# What Does a Winged Helix-Turn-Helix Regulator Ask of a Nanobody?

The target is a winged helix-turn-helix transcriptional regulator from Bosea, possibly one domain of it; proteins of this family typically bind DNA. The binder is a nanobody. Every structure and outcome here is computed: the verdicts reflect predicted interface quality, and no experiment stands behind them.

Target sequence: MKTEDMLIGALLRVPAQAIQRRLIKELNAAGFDELRLPHMAVLQFPGPDKVRPGTLAERAGVSKQAINQLLRSLEGFGYIVRSDVQGEGGARLIHFTERGHAAFSKMVDVLRDIEREWSTELGPERFAQLKALLFLVWDSPLAR

Starting design: EVQLVESGGGLVQAGGSLRLSCVASGIDISNNLVAWYRQPPGNERDWVATIYKGKTYYADSVKGRFTVSRDNAKNTLYLQMNSLEPEDTATYYCWDDETDIWGQGTLVTVSS

Modelled complex:
Amino acid sequence: MKTEDMLIGALLRVPAQAIQRRLIKELNAAGFDELRLPHMAVLQFPGPDKVRPGTLAERAGVSKQAINQLLRSLEGFGYIVRSDVQGEGGARLIHFTERGHAAFSKMVDVLRDIEREWSTELGPERFAQLKALLFLVWDSPLAR
Amino acid sequence: EVQLVESGGGLVQAGGSLRLSCVASGIDISNNLVAWYRQPPGNERDWVATIYKGKTYYADSVKGRFTVSRDNAKNTLYLQMNSLEPEDTATYYCWDDETDIWGQGTLVTVSS
């Protein structure tokens, strides 16, 4: 299979899925064994802390109903709580508990490990270039 | 048809106890995440307690007073509520994560 036979969507999807599977595996191994792949819709960087549920739904590209179901699951496992103070639009904000902060911190550590592995495999210069190009897309109308 | 039916609510004096039941039909809840929520008058539903694969989780406001449990043979979720306070007055709902189905609720009123 040659590079020109692949479209950019497929080239992005497979590595992204591998990263998410690795995150869940490592989080489960670290004692956060309630977390499953769908919860990444809420936990994806920069995370749910001090965010409205509607913003999380928009970020994840899912319905408010779907995001609220995931939030109830995470709340039930003790990762998040809802603010006593209503945010904009009358909805309470999502906050991490101490356990939620611990899980998120572990996730960030795993992401940094993955980046070091990719840097080693691709070479530091090529990896830095890949990140820079991805950031330009992320910080542009192309990602909206 | 999947249904969750709560029962056991009623009027109780502060310091008293109640046991709520949630009977599931059309789905086996034995290995599901199932939870109790409550909706105080004029307020949104708040999480109370969760049971998942033998582990239990509680909101800070109910820890030490409430116990969630499950009877797999009866496909029933329970909430044992002790040392009830007027602030516990609410409609109590059970919720199943897999189906995203709620029960109809059972009213608990705690008088001072």

Residues are numbered sequentially along each chain, not by an antibody scheme.

How does the starting design sit? In the model it covers target helix residues from Gln69 to Phe77 and nearby loops. Binder Leu33 (CDR1) and Tyr52 (CDR2) pack on target Phe77. Binder Tyr57 (CDR2) also reaches Phe77 and hydrogen-bonds to target Glu34, while Lys55 forms a salt bridge with target Asp33. In CDR3, Trp95 lies on target Arg72, Asp100 pairs with that same arginine, and the backbone of Asp97 hydrogen-bonds to target Gln69. Framework residues Glu44 and Asp46 hold target Arg92 through salt bridges.

## 1. Positions 52 and 100

What happens with Tyr52 to Phe in CDR2 and Asp100 to Trp in CDR3? Computed binding goes down, and the starting design remains the working design. Asp100 had packed on target Gln69 and paired with target Arg72; neither new side chain can be placed reliably. A likely factor is that Trp carries no charge to answer the arginine, though the two substitutions cannot be separated.

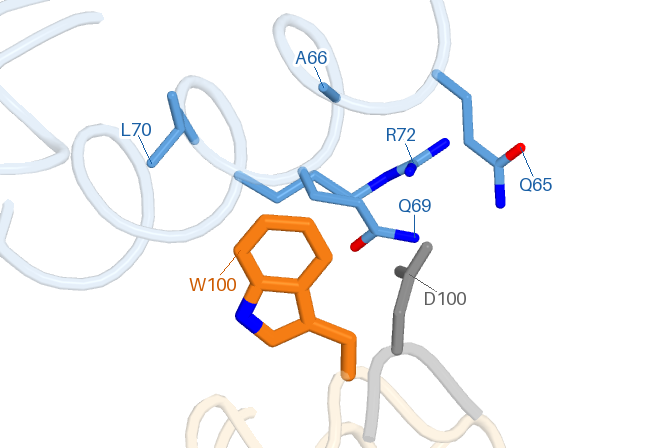
Close-up of binder Asp100 to Trp, with the old side chain gray, the new one orange, and target Gln65, Ala66, Gln69, Leu70 and Arg72 blue. Dashes in these pictures mark polar contacts in a single prediction; some don't hold up in repeat predictions, and the text doesn't count them.

## 2. Position 97

What does Asp97 to Met do in CDR3? The score is practically unchanged, so the substitution is not carried forward. The backbone hydrogen bond to target Gln69 survives, since it does not depend on the side chain. Met adds packing on target Ser73, and binder Trp95 now touches Gln69 as well. These modest gains do not register as a better prediction.

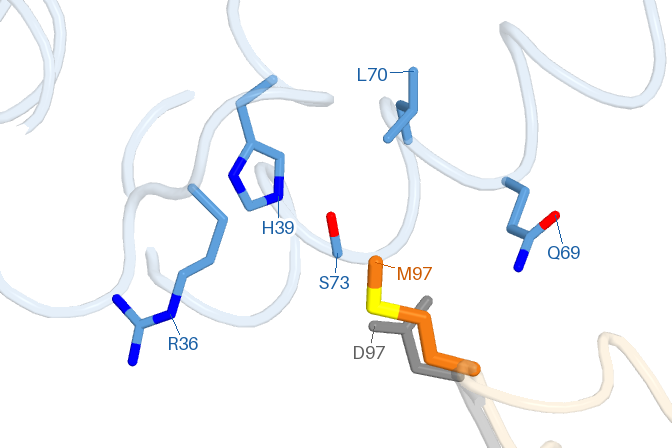
Close-up of binder Asp97 to Met, with target Arg36, His39, Gln69, Leu70 and Ser73.

## 3. Positions 97 and 100

And if Asp97 becomes Leu while Asp100 becomes Tyr, both in CDR3? This design is inferior by the score, and the working design stands. The modelled positions of both new side chains are too uncertain to read contacts from. Tyr, like Trp before it, is aromatic but uncharged, so losing the salt bridge to target Arg72 may again contribute; Leu97 could share the blame.

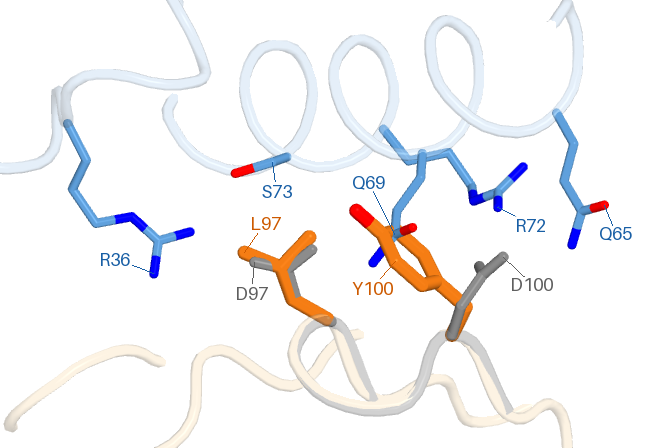
Close-up of binder Asp100 to Tyr and Asp97 to Leu, laid onto the earlier design's pose, with target Arg36, Gln65, Gln69, Arg72 and Ser73.

## 4. Positions 33 and 55

Can CDR1 take Leu33 to Asp together with Lys55 to Asp in CDR2? The modelled interface deteriorates, and neither substitution is kept. Lys55 had paired with target Asp33; an aspartate there would set like charges facing each other, a probable reason for the decline. Leu33 had packed on target Ser73 and Phe77, and its replacement has no dependable placement either.

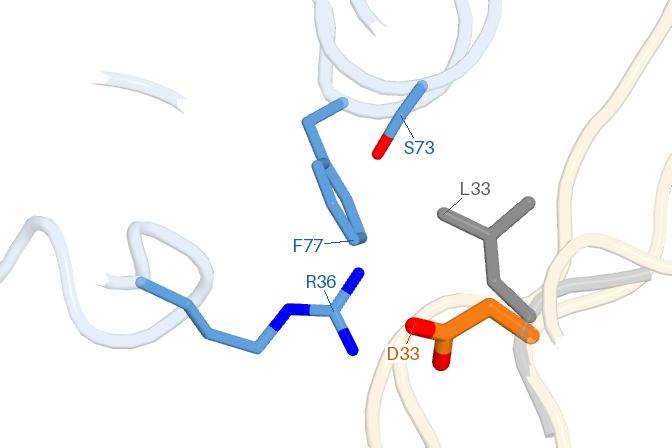
Close-up of binder Leu33 to Asp, laid onto the earlier design's pose, with target Arg36, Ser73 and Phe77.

## 5. Positions 52 and 57

How does CDR2 fare with Tyr52 to Phe and Tyr57 to Thr? Computed binding holds level, and the working design is retained. Phe52 keeps its packing on target Phe77. Thr57 gives up the hydrogen bond to target Glu34 and the packing on Gly76 and Phe77, but its side chain hydrogen-bonds to the backbone of Gly76. That new bond may offset part of the loss.

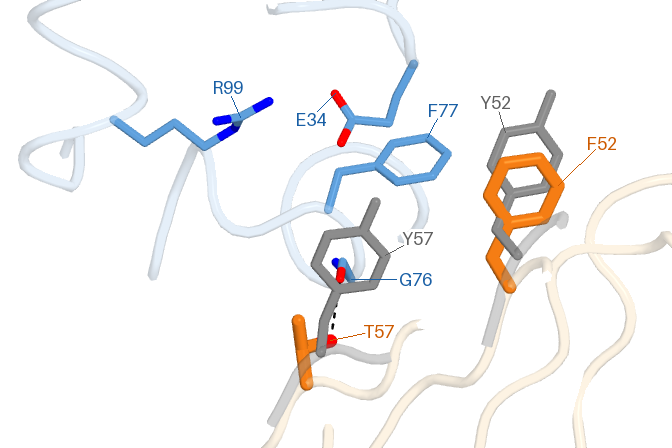
Close-up of binder Tyr57 to Thr and Tyr52 to Phe, with target Glu34, Gly76, Phe77 and Arg99.

## 6. Positions 52 and 57 again

What if Tyr52 to Phe is joined by Tyr57 to Asp instead? Now the design is inferior by the score and is set aside. Tyr57 had hydrogen-bonded to target Glu34, and an acid brought near that glutamate would be expected to repel it. No firm pose emerges for either new side chain, so this remains an inference.

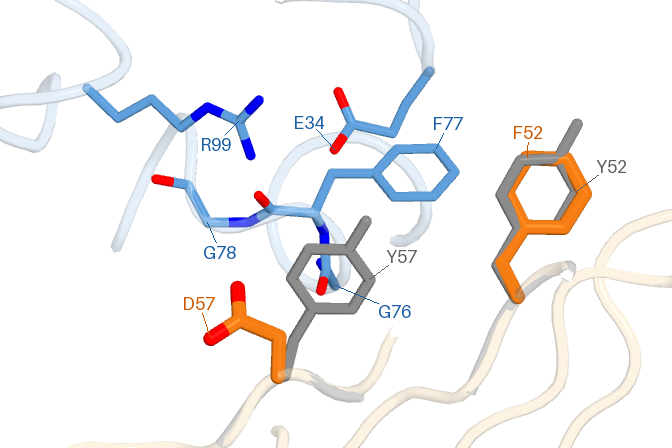
Close-up of binder Tyr57 to Asp and Tyr52 to Phe, laid onto the earlier design's pose, with target Glu34, Gly76, Phe77, Gly78 and Arg99.

## 7. Position 57 alone

What does Tyr57 to Asn do by itself? The modelled interface improves, and this becomes the working design. Asn loses Tyr's contacts with target Glu34, Gly76 and Phe77, but its side chain hydrogen-bonds to the Gly76 backbone. Elsewhere, binder Lys55 gains a salt bridge with Glu34, and Trp95 packs on target Gln69. A small, neutral, polar side chain apparently leaves room for a useful rearrangement.

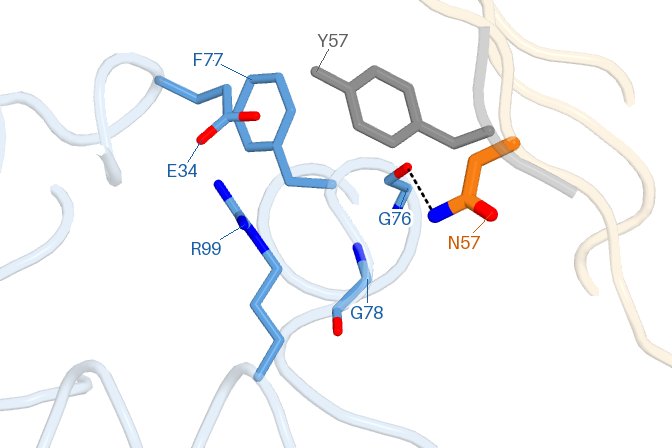
Close-up of binder Tyr57 to Asn, with target Glu34, Gly76, Phe77, Gly78 and Arg99.

## 8. Positions 50 and 52

Does CDR2 accept Thr50 to Ile and Tyr52 to Leu? Computed binding goes down steeply, and the Asn57 design stays in place. Thr50 had packed on target Gly76 and Tyr52 on target Phe77, but neither replacement settles into a credible position. Leu has no aromatic ring to set against Phe77, which may matter, although Ile50 could be equally responsible.

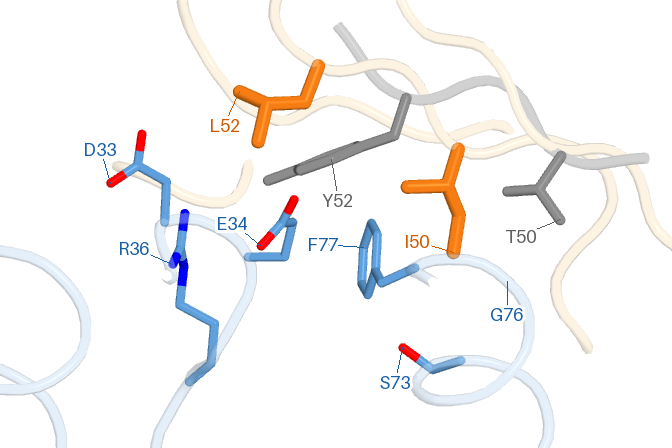
Close-up of binder Tyr52 to Leu and Thr50 to Ile, with target Asp33, Glu34, Arg36, Ser73, Gly76 and Phe77.

## 9. Positions 95 and 97

What follows from Trp95 to Asp and Asp97 to Gln in CDR3? The design is far inferior by the score, and nothing is carried forward. In the working design, Trp95 packs on target Gln69 and Arg72, while Asp97 hydrogen-bonds to Ser73 and, through its backbone, to Gln69. Asp95 lacks Trp's broad aromatic surface, a plausible cause, but the new contacts cannot be modelled with confidence.

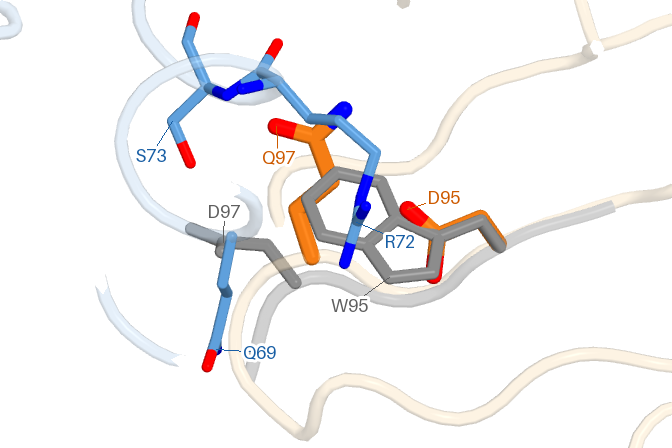
Close-up of binder Asp97 to Gln and Trp95 to Asp, laid onto the earlier design's pose, with target Gln69, Arg72 and Ser73.

## 10. Positions 33 and 97

What do Leu33 to Gln in CDR1 and Asp97 to Met in CDR3 do together? Computed binding goes up by a wide margin, and both substitutions enter the working design. Gln33 still packs on target Ser73 and Phe77, and adds hydrogen bonds to the side chain and backbone of Ser73. Met97 gives up a hydrogen bond to Ser73 but packs on it and Gln69, keeping its backbone bond. Met97 alone changed little in the starting design, which points towards Gln33 without proving its role.

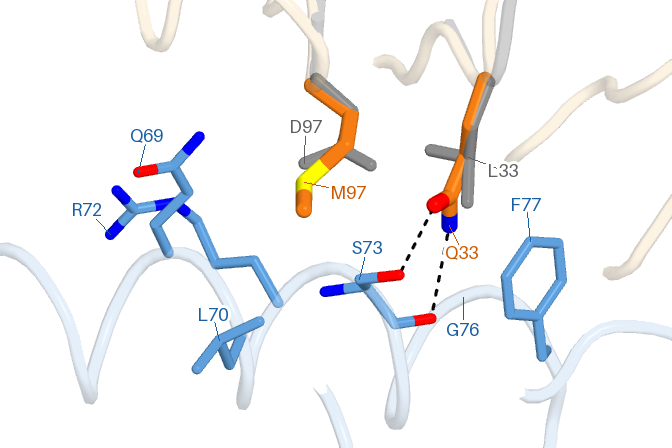
Close-up of binder Leu33 to Gln and Asp97 to Met, with target Gln69, Leu70, Arg72, Ser73, Gly76 and Phe77.

## 11. Positions 57 and 98

What if Asn57 goes back to Tyr, with Glu98 to Ser in CDR3? The modelled interface improves again, and the pair is carried forward. Tyr57 regains its hydrogen bond to target Glu34 and packs on Glu34, Gly76 and Phe77. Thr50 gains a hydrogen bond to the Gly76 backbone, while Lys55 loses its salt bridge with Glu34. Residue 98 only grazes target Gln69 before and after. The contacts do not settle why Tyr now does well where Asn had earlier replaced it to advantage.

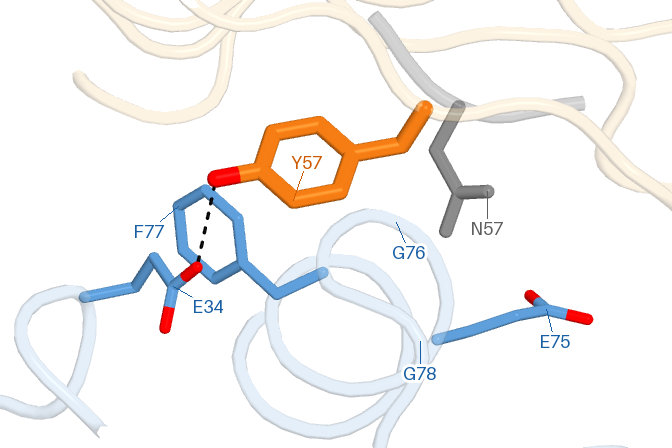
Close-up of binder Asn57 to Tyr, with target Glu34, Glu75, Gly76, Phe77 and Gly78.

## 12. Positions 52 and 57 once more

How does the working design respond to Tyr52 to Trp and Tyr57 to Asp? Computed binding drops sharply, and both tyrosines stay. Tyr52 now packs on target Glu34 and Phe77 and hydrogen-bonds to Arg36; Tyr57 also contacts Glu34. As before, Asp57 would put a negative charge near that glutamate, a likely penalty. With neither side chain reliably placed, Trp52's share is unknown.

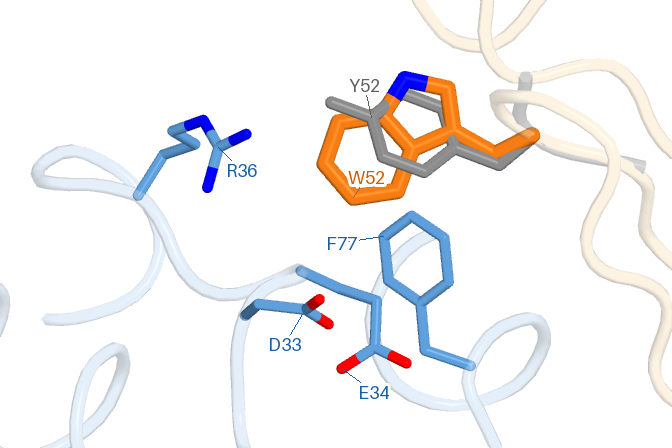
Close-up of binder Tyr52 to Trp, laid onto the earlier design's pose, with target Asp33, Glu34, Arg36 and Phe77.

## 13. Positions 33 and 98

Can Gln33 to Phe and Ser98 to Asp serve in their place? The modelled interface deteriorates badly, and the working design is unchanged. Phe33 packs on target Ser73, Gly76 and Phe77, but it cannot replace Gln33's side-chain hydrogen bonds to Ser73, which probably hurts. Asp98 finds no lasting contact. Binder Glu44 also loses a hydrogen bond to target Gln86, and Met97 its packing on Gln69.

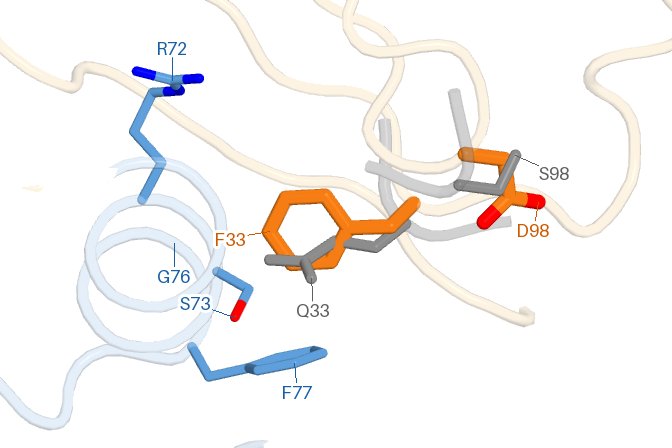
Close-up of binder Gln33 to Phe and Ser98 to Asp, with target Arg72, Ser73, Gly76 and Phe77.

## 14. Positions 33 and 97 again

What about Gln33 to Glu with Met97 to Tyr? This design is much inferior by the score, and neither substitution is kept. Gln33 had bonded to target Ser73, and Met97 had packed on Gln69 and Ser73. Glu is close to Gln in size but brings a negative charge, which may be unwelcome here; the bulkier Tyr97 may also disturb the fit. The model gives no clear position for either.

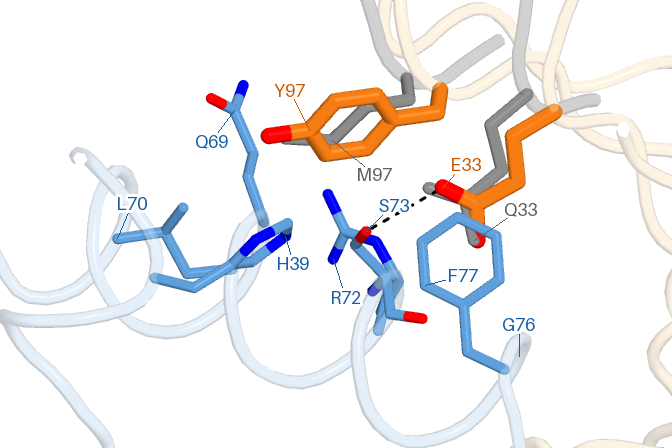
Close-up of binder Gln33 to Glu and Met97 to Tyr, with target His39, Gln69, Leu70, Arg72, Ser73, Gly76 and Phe77.

## 15. Positions 50 and 100

What becomes of Thr50 to Val and Asp100 to Thr? Computed binding falls heavily, and the working design holds. Thr50 had hydrogen-bonded to the target Gly76 backbone, and Asp100 had contacted Gln65 and Gln69 while pairing with Arg72. Val's side chain cannot hydrogen-bond and Thr carries no charge, so both lost interactions are reasonable suspects. Neither new side chain has a convincing placement.

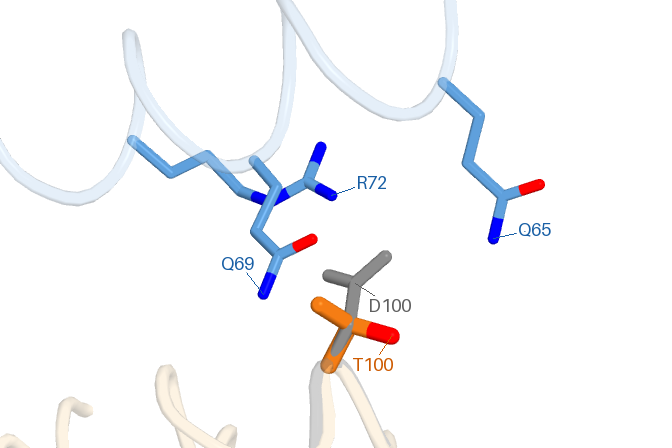
Close-up of binder Asp100 to Thr, laid onto the earlier design's pose, with target Gln65, Gln69 and Arg72.

## Which design comes out on top?

The design with Gln33, Met97 and Ser98, and with Tyr57 as at the start, is the overall best, far superior to the starting design by the score.

Final design: EVQLVESGGGLVQAGGSLRLSCVASGIDISNNQVAWYRQPPGNERDWVATIYKGKTYYADSVKGRFTVSRDNAKNTLYLQMNSLEPEDTATYYCWDMSTDIWGQGTLVTVSS

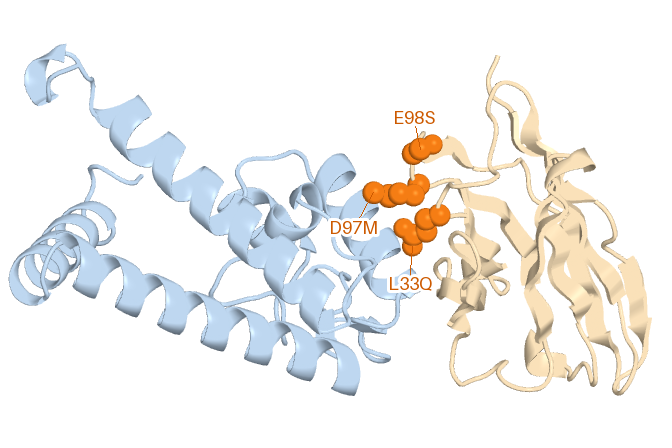
The whole final complex, target pale blue and binder pale orange, with the side chains that differ from the start as orange spheres.

## What does this target want from a binder?

Around target Ser73 and Phe77, the predictions favor a neutral polar side chain at binder position 33 that can both pack and hydrogen-bond, as Gln does. Designs with Asp, Glu or Phe there all fare worse, though always alongside a second substitution.

Near target Glu34 and Gly76, they favor Tyr at 57, with Asn a workable alternative in one context, and speak against Asp. Thr at 50 and Tyr at 52 look best left alone: Ile or Val at 50, and Leu or Trp at 52, appear only in sharply weaker predictions, while Phe52 is at best neutral in company. Lys55 suits the acidic Asp33; an acid there is a poor prospect.

Against target Arg72, the predictions favor aromatic Trp95 beside acidic Asp100. Every design that replaces either one scores lower, again in pairs. At 97, Met is tolerated alone and features in the best design, whereas Leu, Gln and Tyr occur only in weaker ones. Position 98 makes little contact, so its preference stays open.

Framework Glu44 and Asp46 pair with target Arg92 throughout the accepted designs; they were never varied, so their importance is inferred from contacts alone.